Notebook on a nanobody for a peroxiredoxin surface

The target was the thioredoxin-dependent peroxiredoxin of Macrostomum lignano, from a family of enzymes that break down peroxides. The chosen site posed a mixed chemical problem. Greasy and aromatic residues (Leu46, Val85, Tyr95, Pro124) lay close to charged ones, with Lys86 and Lys93 positive and Asp90 negative. A binder therefore had to bury hydrophobic side chains without stranding a charge or wasting a polar partner.

No laboratory measurements entered this work: the structures and the binding effects were all computed.

Target sequence: MSNYRKPASGSSSQPVSVGQVAPEDATAVAVAGGSLQEVSLRTYRLSHSYLLLLFLPTHGPAVDRLSDSGSDLFDEFHAVSADMVKELHDQHKTYVVGVVDASVDQVQRWMDTPASRGGLQELPFPVICDGAGRFSCHFAGVWNAKAELLHRAHVILDDKGVVRQLTINDAMVSRSVGELYRQLTAFRFTDEHGEVCPADWNSGDAGLAPDPEASRAYFREKYPTEAAESGDNK

The starting binder was a nanobody, numbered here sequentially along the chain shown: QVQLQESGGGLVQPGGSLRLSCAASGSILSSDDVGWYRQAPGKQREPVAISWNEDSILYAEPVKGRFTISRDNAQNKVYLQMNSLKPEDTAVYYCWLIPFRSFPLSWGQGTQVTVSS

Structure prediction before any mutation:
Amino acid sequence: MSNYRKPASGSSSQPVSVGQVAPEDATAVAVAGGSLQEVSLRTYRLSHSYLLLLFLPTHGPAVDRLSDSGSDLFDEFHAVSADMVKELHDQHKTYVVGVVDASVDQVQRWMDTPASRGGLQELPFPVICDGAGRFSCHFAGVWNAKAELLHRAHVILDDKGVVRQLTINDAMVSRSVGELYRQLTAFRFTDEHGEVCPADWNSGDAGLAPDPEASRAYFREKYPTEAAESGDNK
Amino acid sequence: QVQLQESGGGLVQPGGSLRLSCAASGSILSSDDVGWYRQAPGKQREPVAISWNEDSILYAEPVKGRFTISRDNAQNKVYLQMNSLKPEDTAVYYCWLIPFRSFPLSWGQGTQVTVSS
């Protein structure tokens, strides 16, 4: 029984967005610590883990302006610390993977170059080398095929390969690493507890049970009515 | 790249037991993730048991209470003890390893488990 074709999944040729299942056979070459391996999204789905994909553009007009200013092009990747990666893994069963629009050779040269000299240096997570956008094009809006440009973006996939978060922003503004952490922990929390994370929820906060009475009580306490509206002091 | 080789499969009657072994060609560190998945004929691969580093273990619902994953990092081995086997457990069983932060997923060649009367 070795002649199986992957069953036709809806949209394996179409980009996916929130609520859709990413194609498990999407493959790429990743670099970590001098090692190369072809990897696929199936890897992370079978481990019952969440996957955080961090897309970092390395060329294009906005990147050229950053480079000309002397900015660290890899600032966002350097900000994702080894401690954060370990905590996401150990406490939240989440893998972190970077994606750049560059060749394997270029990424390896960057990893051999210290950050103080504009390099990527060794990171606590692997980097997918996606110079042709063949991996990034699977996610809606992340790759602009006409312009051949990668956008600054991140994607959170749950343990079933469903896109839970897709965020794209202008390349001039790096992400808050604290917000990435908050998002991942919030999705893990809702999956584990079946509860809502209300506005400004942070890791460690209580959620809201899916109970209309309890929720109304929570919001009445959070946004109280002024006593002057009723004319008494209750 | 770490190479993995499963063993211990075979034919067993319903209610029987098997112990699968997975030998790694390199070190298995306490920070590494290890697991087992299986693939029955005509079905997609499905996870069976996961050891997230040494601290957290997850079992798929159909095998909870019957299967136990363990590891012997000193001997670079991973085990799956399978008790109270059922015909629906018939599959090829694969071990896998994800080294923390170094990232090539390694997969074994698989070992056949057949549960039939």
């Amino acid at each position: 029984m070795s002649n199986y074709r992957k069953p036709a999944s809806g949209s394996s040729s179409q980009p996916v967005s929130v609520g859709q299942v990413a194609p498990e056979d999407a493959t790429a070459v990743a670099v970590a610590g001098g090692s190369l391996q072809e990897v696929s999204l199936r890897t992370y789905r079978l481990s019952h883990s969440y996957l955080l994909l961090l897309f970092l553009p390395t060329h294009g007009p906005a990147v050229d302006r950053l480079s000309d200013s002397g900015s660290d092009l890899f600032d966002e990747f350097h900000a994702v610390s080894a401690d954060m990666v370990k905590e996401l893994h150990d406490q939240h069963k989440t893998y972190v993977v970077g994606v750049v629009d560059a060749s394997v050779d270029q990424v390896q040269r960057w990893m051999d170059t210290p950050a103080s000299r504009g390099g990527l240096q060794e990171l606590p997570f692997p980097v997918i080398c996606d110079g042709a956008g063949r991996f990034s094009c699977h996610f809606a809006g992340v790759w602009n095929a006409k312009a051949e440009l990668l956008h600054r973006a991140h994607v959170i996939l749950d343990d079933k390969g469903v896109v839970r978060q897709l965020t794209i922003n202008d390349a001039m503004v790096s992400r808050s690493v604290g917000e990435l952490y908050r998002q991942l922990t919030a999705f893990r929390f809702t999956d584990e507890h079946g509860e809502v994370c209300p506005a400004d929820w942070n890791s460690g906060d209580a959620g809201l049970a899916p109970d209309p009475e309890a929720s109304r009580a929570y919001f009445r306490e959070k946004y109280p009515t002024e006593a002057a509206e009723s004319g008494d002091n209750k | 790249q770490v190479q993995l080789q499963e063993s211990g499969g075979g034919l067993v009657q319903p209610g029987g037991s098997l112990r699968l072994s997975c030998a790694a060609s390199g070190s298995i560190l306490s920070s590494d993730d290890v697991g087992w998945y299986r693939q029955a004929p005509g079905k997609q691969r499905e996870p069976v048991a996961i050891s997230w580093n040494e601290d957290s273990i997850l079992y798929a619902e159909p095998v909870k209470g019957r299967f136990t994953i363990s590891r012997d990092n000193a001997q670079n081995k991973v085990y799956l003890q399978m008790n109270s086997l059922k015909p629906e457990d018939t599959a090829v069983y694969y071990c896998w390893l994800i080294p923390f932060r170094s990232f090539p997923l390694s997969w074994g060649q698989g070992t056949q488990v057949t549960v039939s009367s």

In the starting model, CDR1 contributed Asp33, which hydrogen-bonded to target His89 and Tyr95. CDR2 placed Trp52 on target His48 and Lys93, and Asn53 hydrogen-bonded to target Asp90. CDR3 supplied most of the greasy surface, including Phe100 and Phe103. Each round below was built on the running best.

1. Round 1 introduced S102L + F103L, two neighbouring mutations in CDR3. One would expect this variant, compared with the running best, to bind the target much more weakly, so the start was retained. Binder Ser102 had made only slight contact with target Ala32, while Phe103 rested against that same alanine. With both leucines in place, the model settled on no reliable arrangement, so the new contacts could not be read and the contacts gave no explanation for the drop.

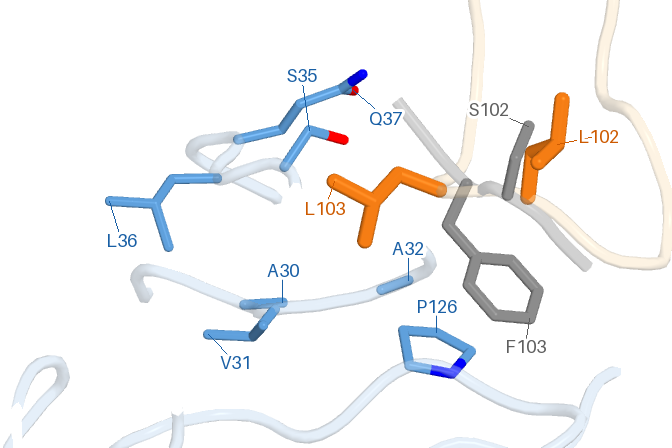
Close-up of S102L + F103L near target Ala32, Gln37 and Pro126, with the old side chains in gray, the new ones in orange and the target's residues in blue. In every panel, a dashed line is a polar contact in that particular model; the discussion ignores those that don't recur across predictions.

2. Round 2 introduced R101N + F103Q, again in CDR3. Swapping in this pair was predicted to leave the binder a weaker binder of the target, and the start was kept. Arg101 had lain against target Pro124 and Phe103 against target Ala32. Asn101 and Gln103 touched that area only lightly, although binder Pro104 gained contact with Ala32. A likely reason is that small polar side chains cover a greasy patch poorly; the two mutations were not separated.

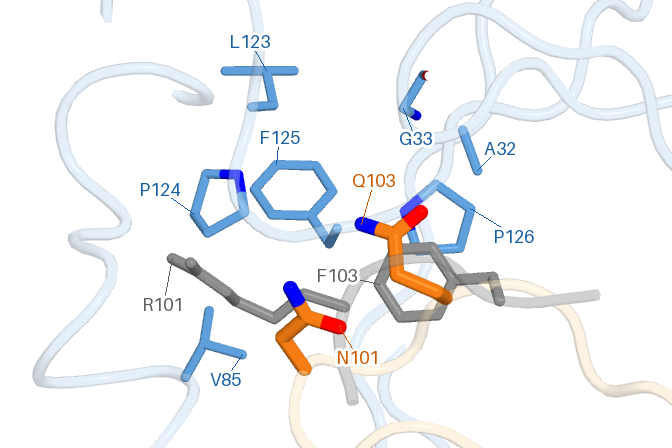
Close-up of R101N + F103Q with target residues Ala32, Pro124 and Pro126.

3. Round 3 introduced D33E in CDR1 + P104A in CDR3. Given these mutations, the binder was predicted to bind the target better, and the pair became the running best. Asp33 had hydrogen-bonded to target His89 and Tyr95; Glu33 kept the bond to Tyr95 and also reached Ser47. Ala104 settled against target Gln37, which Pro104 had hardly met. Nearby, binder Ser31 gained hydrogen bonds to Lys86 and Asp90, and its backbone gained one to His89. Perhaps the longer acid suited this polar corner, but the pair was tested only together.

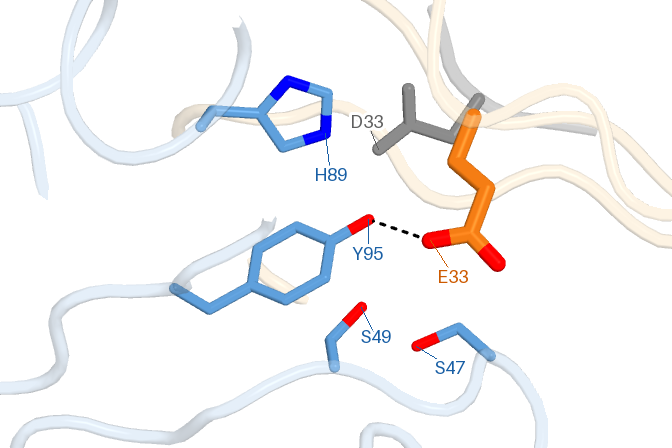
Close-up of D33E with target residues Ser47, His89 and Tyr95.

4. Round 4 introduced F100H + F103W, both in CDR3. One would expect this variant to bind the target far more weakly than the running best, which was left unchanged. Phe100 had covered target Val85, Lys86 and His89, but His100 kept only His89. Phe103 had by then nestled among Val39, Thr43, Tyr44, Leu51, Tyr95 and Val97 of the target; Trp103 touched only Tyr44 and Pro126. The loss of greasy contact probably mattered, though the share of each mutation is unknown.

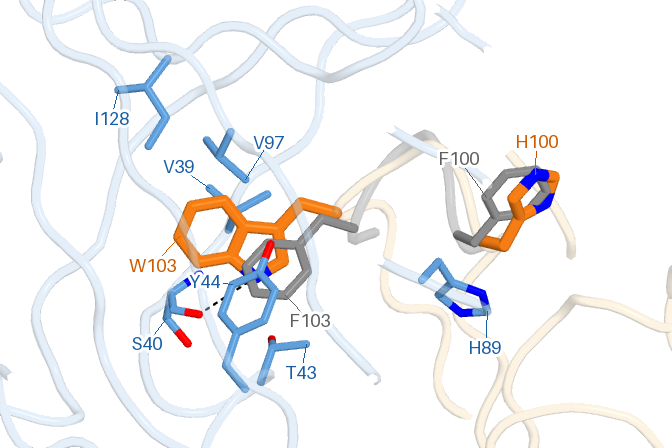
Close-up of F100H + F103W with target residues Val39, Tyr44, His89 and Val97.

5. Round 5 introduced E33Q in CDR1 + F100E in CDR3. Swapping in this pair was predicted to leave a much weaker binder of the target, so it was set aside. Gln33 kept the hydrogen bond to target Tyr95 but lost contact with Ser47. Glu100 formed a salt bridge with target Lys86, yet it gave up Val85 and His89 and came near the like charge of Asp90. That repulsion may have offset the salt bridge, but the two mutations cannot be judged apart.

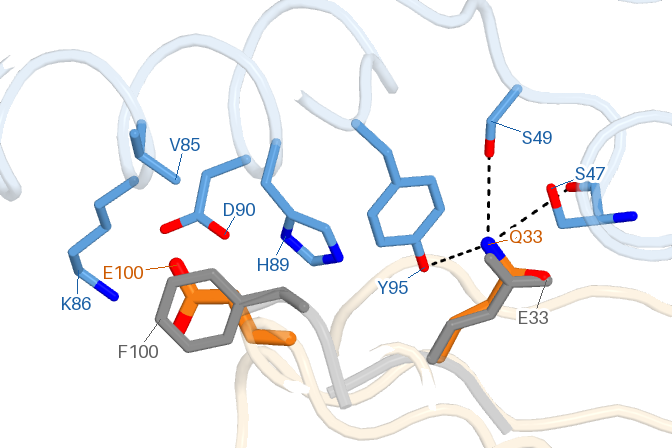
Close-up of E33Q + F100E with target residues Ser47, Lys86, Asp90 and Tyr95.

6. Round 6 introduced F100L alone, in CDR3. With this mutation the binder was predicted to bind the target better, and it became the running best. Phe100 had covered target Val85, Lys86 and His89; Leu100 kept Val85 and His89 and added Tyr95. Neighbouring Ser102 gained contact with target Gln37, and Phe103 with Pro126. The likely reading is that a smaller side chain, still greasy, fitted this spot well.

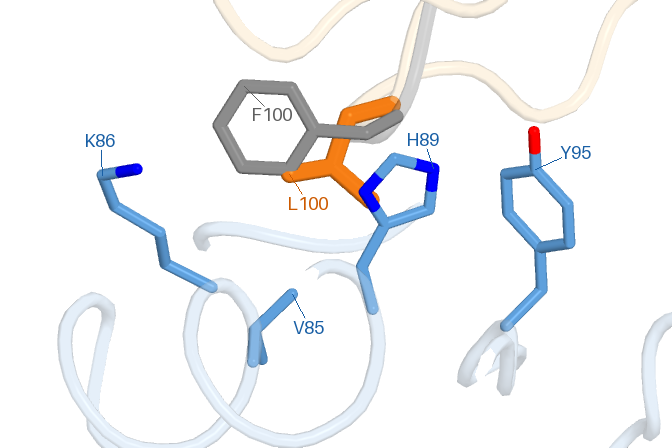
Close-up of F100L with target residues Val85, Lys86, His89 and Tyr95.

7. Round 7 introduced E33L in CDR1 + N53D in CDR2. One would expect this variant to bind the target far more weakly than the running best, which stood. Glu33 had hydrogen-bonded to target Ser47 and Tyr95, and Asn53 to target Asp90. The altered complex gave no dependable model, so its contacts could not be compared. Leucine cannot replace the side-chain hydrogen bonds of Glu33, and an acid at 53 would probably be repelled by Asp90, but which change did the harm is unresolved.

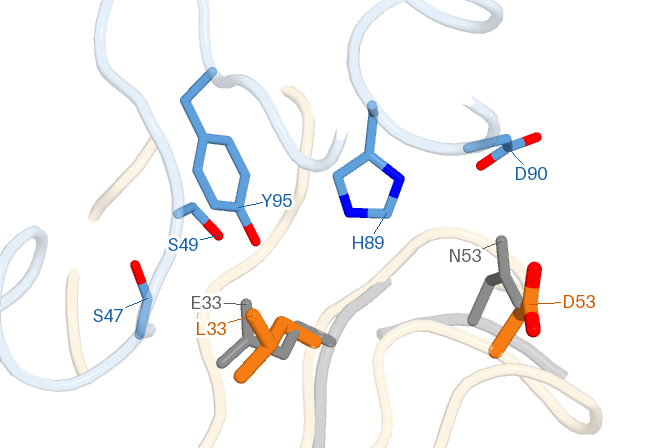
Close-up of E33L + N53D with target residues Ser47, Asp90 and Tyr95.

8. Round 8 introduced F103L + L105Y, both in CDR3. Swapping in this pair was predicted to leave a much weaker binder of the target, and it was not carried forward. Leu103 kept target Tyr95 and Pro126 but lost Val39, Thr43, Tyr44, Leu51 and Val97. Tyr105 exchanged Leu46 for Gln37 and Thr43, and hydrogen-bonded to the backbone of Glu38. The new polar contact probably did not repay the lost greasy surface, though the blame cannot be divided.

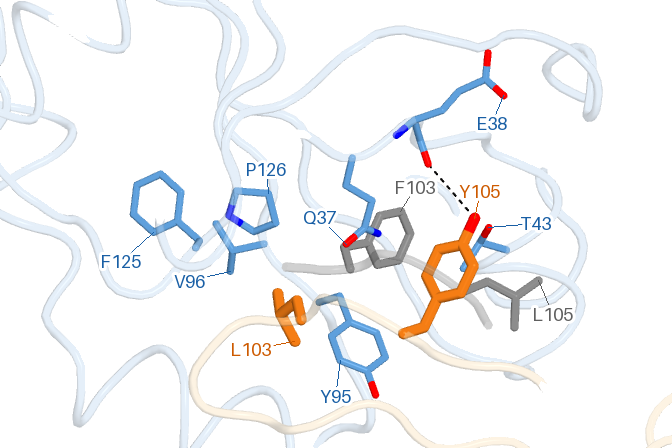
Close-up of F103L + L105Y with target residues Gln37, Glu38, Thr43, Tyr95 and Pro126.

9. Round 9 introduced N53T in CDR2 + R101F in CDR3. Given both mutations, the binder was predicted to bind the target better, and the pair joined the running best. Asn53 had hydrogen-bonded to target Asp90; Thr53 simply rested against it. Arg101 had touched only Pro124, whereas Phe101 covered Ala82, Val85 and Pro124. Binder Ile50, Trp52 and Leu58 also gained contact with target His48. The aromatic ring's wider greasy contact is a plausible cause, but Thr53 was not tested apart from it.

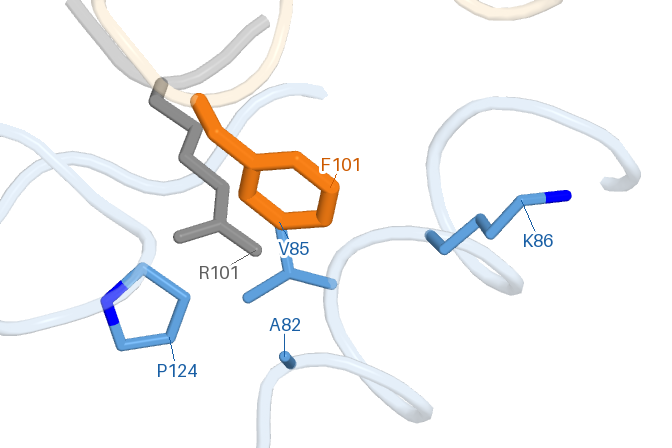
Close-up of R101F with target residues Ala82, Val85, Lys86 and Pro124.

10. Round 10 introduced E33Q in CDR1 + A104Y in CDR3. One would expect this variant to bind the target more weakly than the running best, which was retained. Gln33 hydrogen-bonded to Ser49 and to the backbone of Ser47 on the target, but lost Tyr95. Tyr104 lay against target Gln37, which Ala104 had barely met. Trp52 lost its hydrogen bonds to the backbone of Ser47 and, through its own backbone, to His89. Those losses may have contributed, but the contacts do not settle which mutation was responsible.

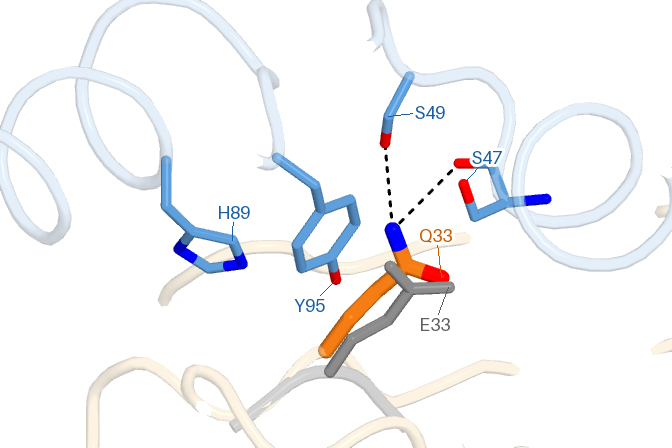
Close-up of E33Q with target residues Ser47, Ser49, His89 and Tyr95.

11. Round 11 introduced W52Y in CDR2 + F101G in CDR3. Swapping in this pair was predicted to leave a much weaker binder of the target, so the running best remained. Trp52 had covered target His48 and Lys93; Tyr52 kept Lys93, lost His48, and gained Ser47, His89 and a hydrogen bond to Ser49. Gly101 only grazed Pro124 and its surroundings, where Phe101 had covered Ala82, Val85 and Pro124. Glycine has no side chain to fill that space, a probable part of the loss, though Tyr52 may share it.

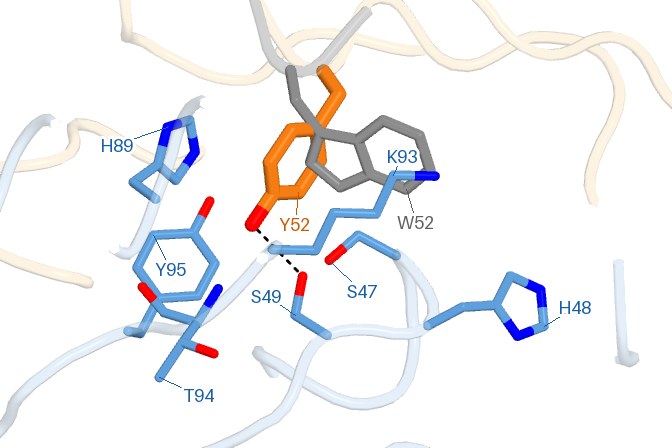
Close-up of W52Y with target residues Ser47, His48, Ser49, His89 and Lys93.

12. Round 12 introduced T53I alone, in CDR2. With this mutation the binder was predicted to bind the target worse, and Thr53 was kept. Both side chains rested against target Asp90, so the direct contact hardly changed; the backbone hydrogen bond from Trp52 to His89 disappeared. An entirely greasy side chain is probably a poorer neighbour for a charged acid than threonine, which carries a hydroxyl.

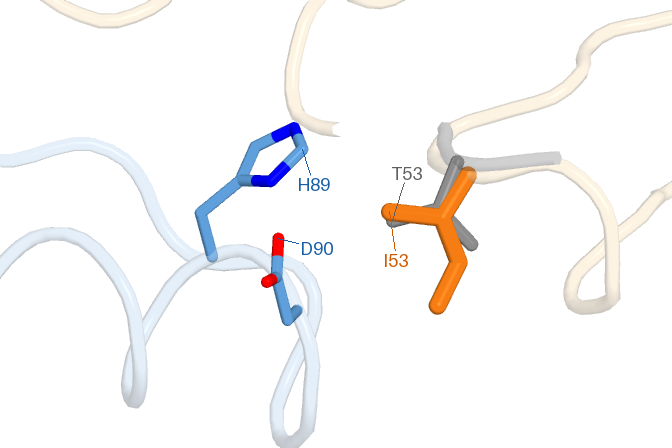
Close-up of T53I with target residues His89 and Asp90.

13. Round 13 introduced E33W alone, in CDR1. One would expect this variant to bind the target far more weakly than the running best, which was unchanged. Trp33 touched more of the target than Glu33 had, reaching Ser47, Ser49, His89, Lys93 and Tyr95, with a hydrogen bond to His89. However, it lost the hydrogen bonds to Ser47 and Tyr95. Elsewhere, Trp96 lost Thr43 and Leu100 lost Tyr95. The bulky ring may have disturbed its neighbours, so added contact did not mean better predicted binding.

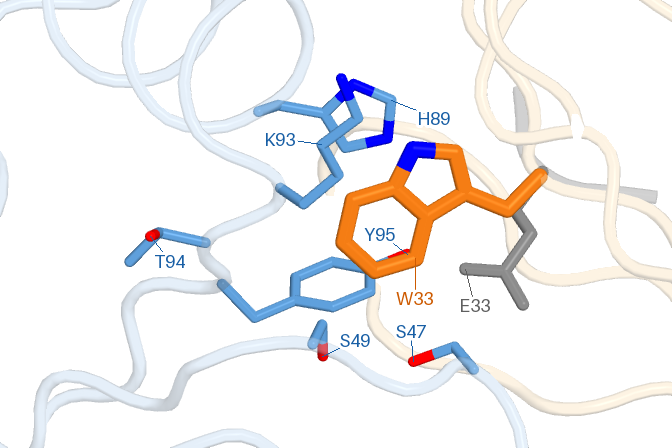
Close-up of E33W with target residues Ser47, His89, Lys93 and Tyr95.

14. Round 14 introduced T53N in CDR2 + F101M in CDR3. Swapping in this pair was predicted to leave a much weaker binder of the target, and neither mutation was adopted. Asn53 restored a hydrogen bond to target Asp90, but Met101 held only Pro124, without the Ala82 and Val85 contacts of Phe101. Ile50, Trp52 and Leu58 all lost target His48. Reduced greasy contact is the likeliest reason, with the two mutations' effects still entangled.

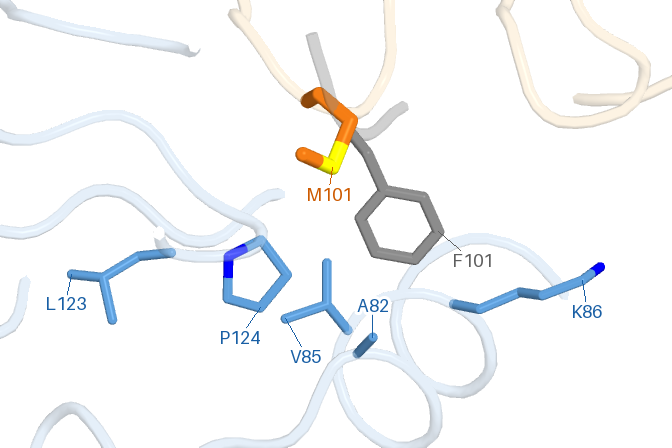
Close-up of F101M with target residues Ala82, Val85, Lys86 and Pro124.

The overall best was therefore the round 9 design, carrying D33E, N53T, F100L, R101F and P104A. It was predicted to bind far better than the start, with a confidently modelled interface: QVQLQESGGGLVQPGGSLRLSCAASGSILSSDEVGWYRQAPGKQREPVAISWTEDSILYAEPVKGRFTISRDNAQNKVYLQMNSLKPEDTAVYYCWLIPLFSFALSWGQGTQVTVSS

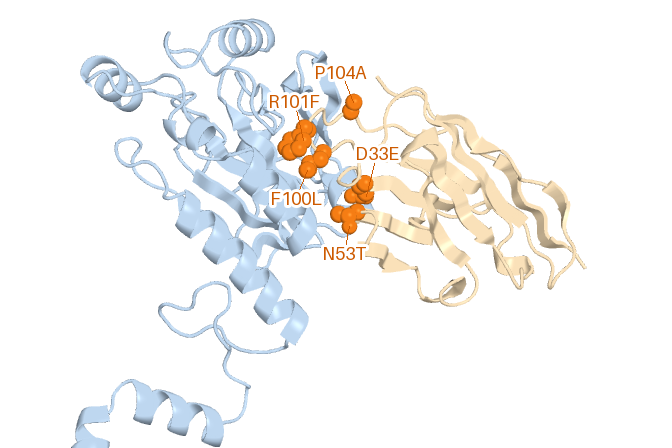
The whole final complex, with the target in pale blue, the binder in pale orange and the side chains that differ from the start shown as orange spheres.

What this target wants from a binder, as far as the predictions go, is a greasy CDR3 flanked by well-matched polar contacts. At 100, they favored leucine: it improved on phenylalanine by itself, while histidine and glutamate appeared only in losing pairs. At 101, they favored phenylalanine over Ala82, Val85 and Pro124; arginine, asparagine, glycine and methionine all covered less there, though every change at 101 came with another. Phe103 was best left alone, since leucine, glutamine and tryptophan each featured in weaker variants, always in company.

At 33, the predictions favored glutamate, able to hydrogen-bond to Ser47 and Tyr95. Tryptophan failed there by itself; glutamine and leucine fared poorly only in pairs. At 53, beside Asp90, threonine looked suitable and isoleucine was worse in isolation, while aspartate risks repulsion. Trp52 was worth keeping for His48 and Lys93, though its one replacement was paired. Small Ala104 was part of a winning pair, and tyrosine there part of a losing one. The things to avoid were polar or undersized side chains on the greasy patch, an acid close to Asp90, and bulk at 33 added merely to gain contact.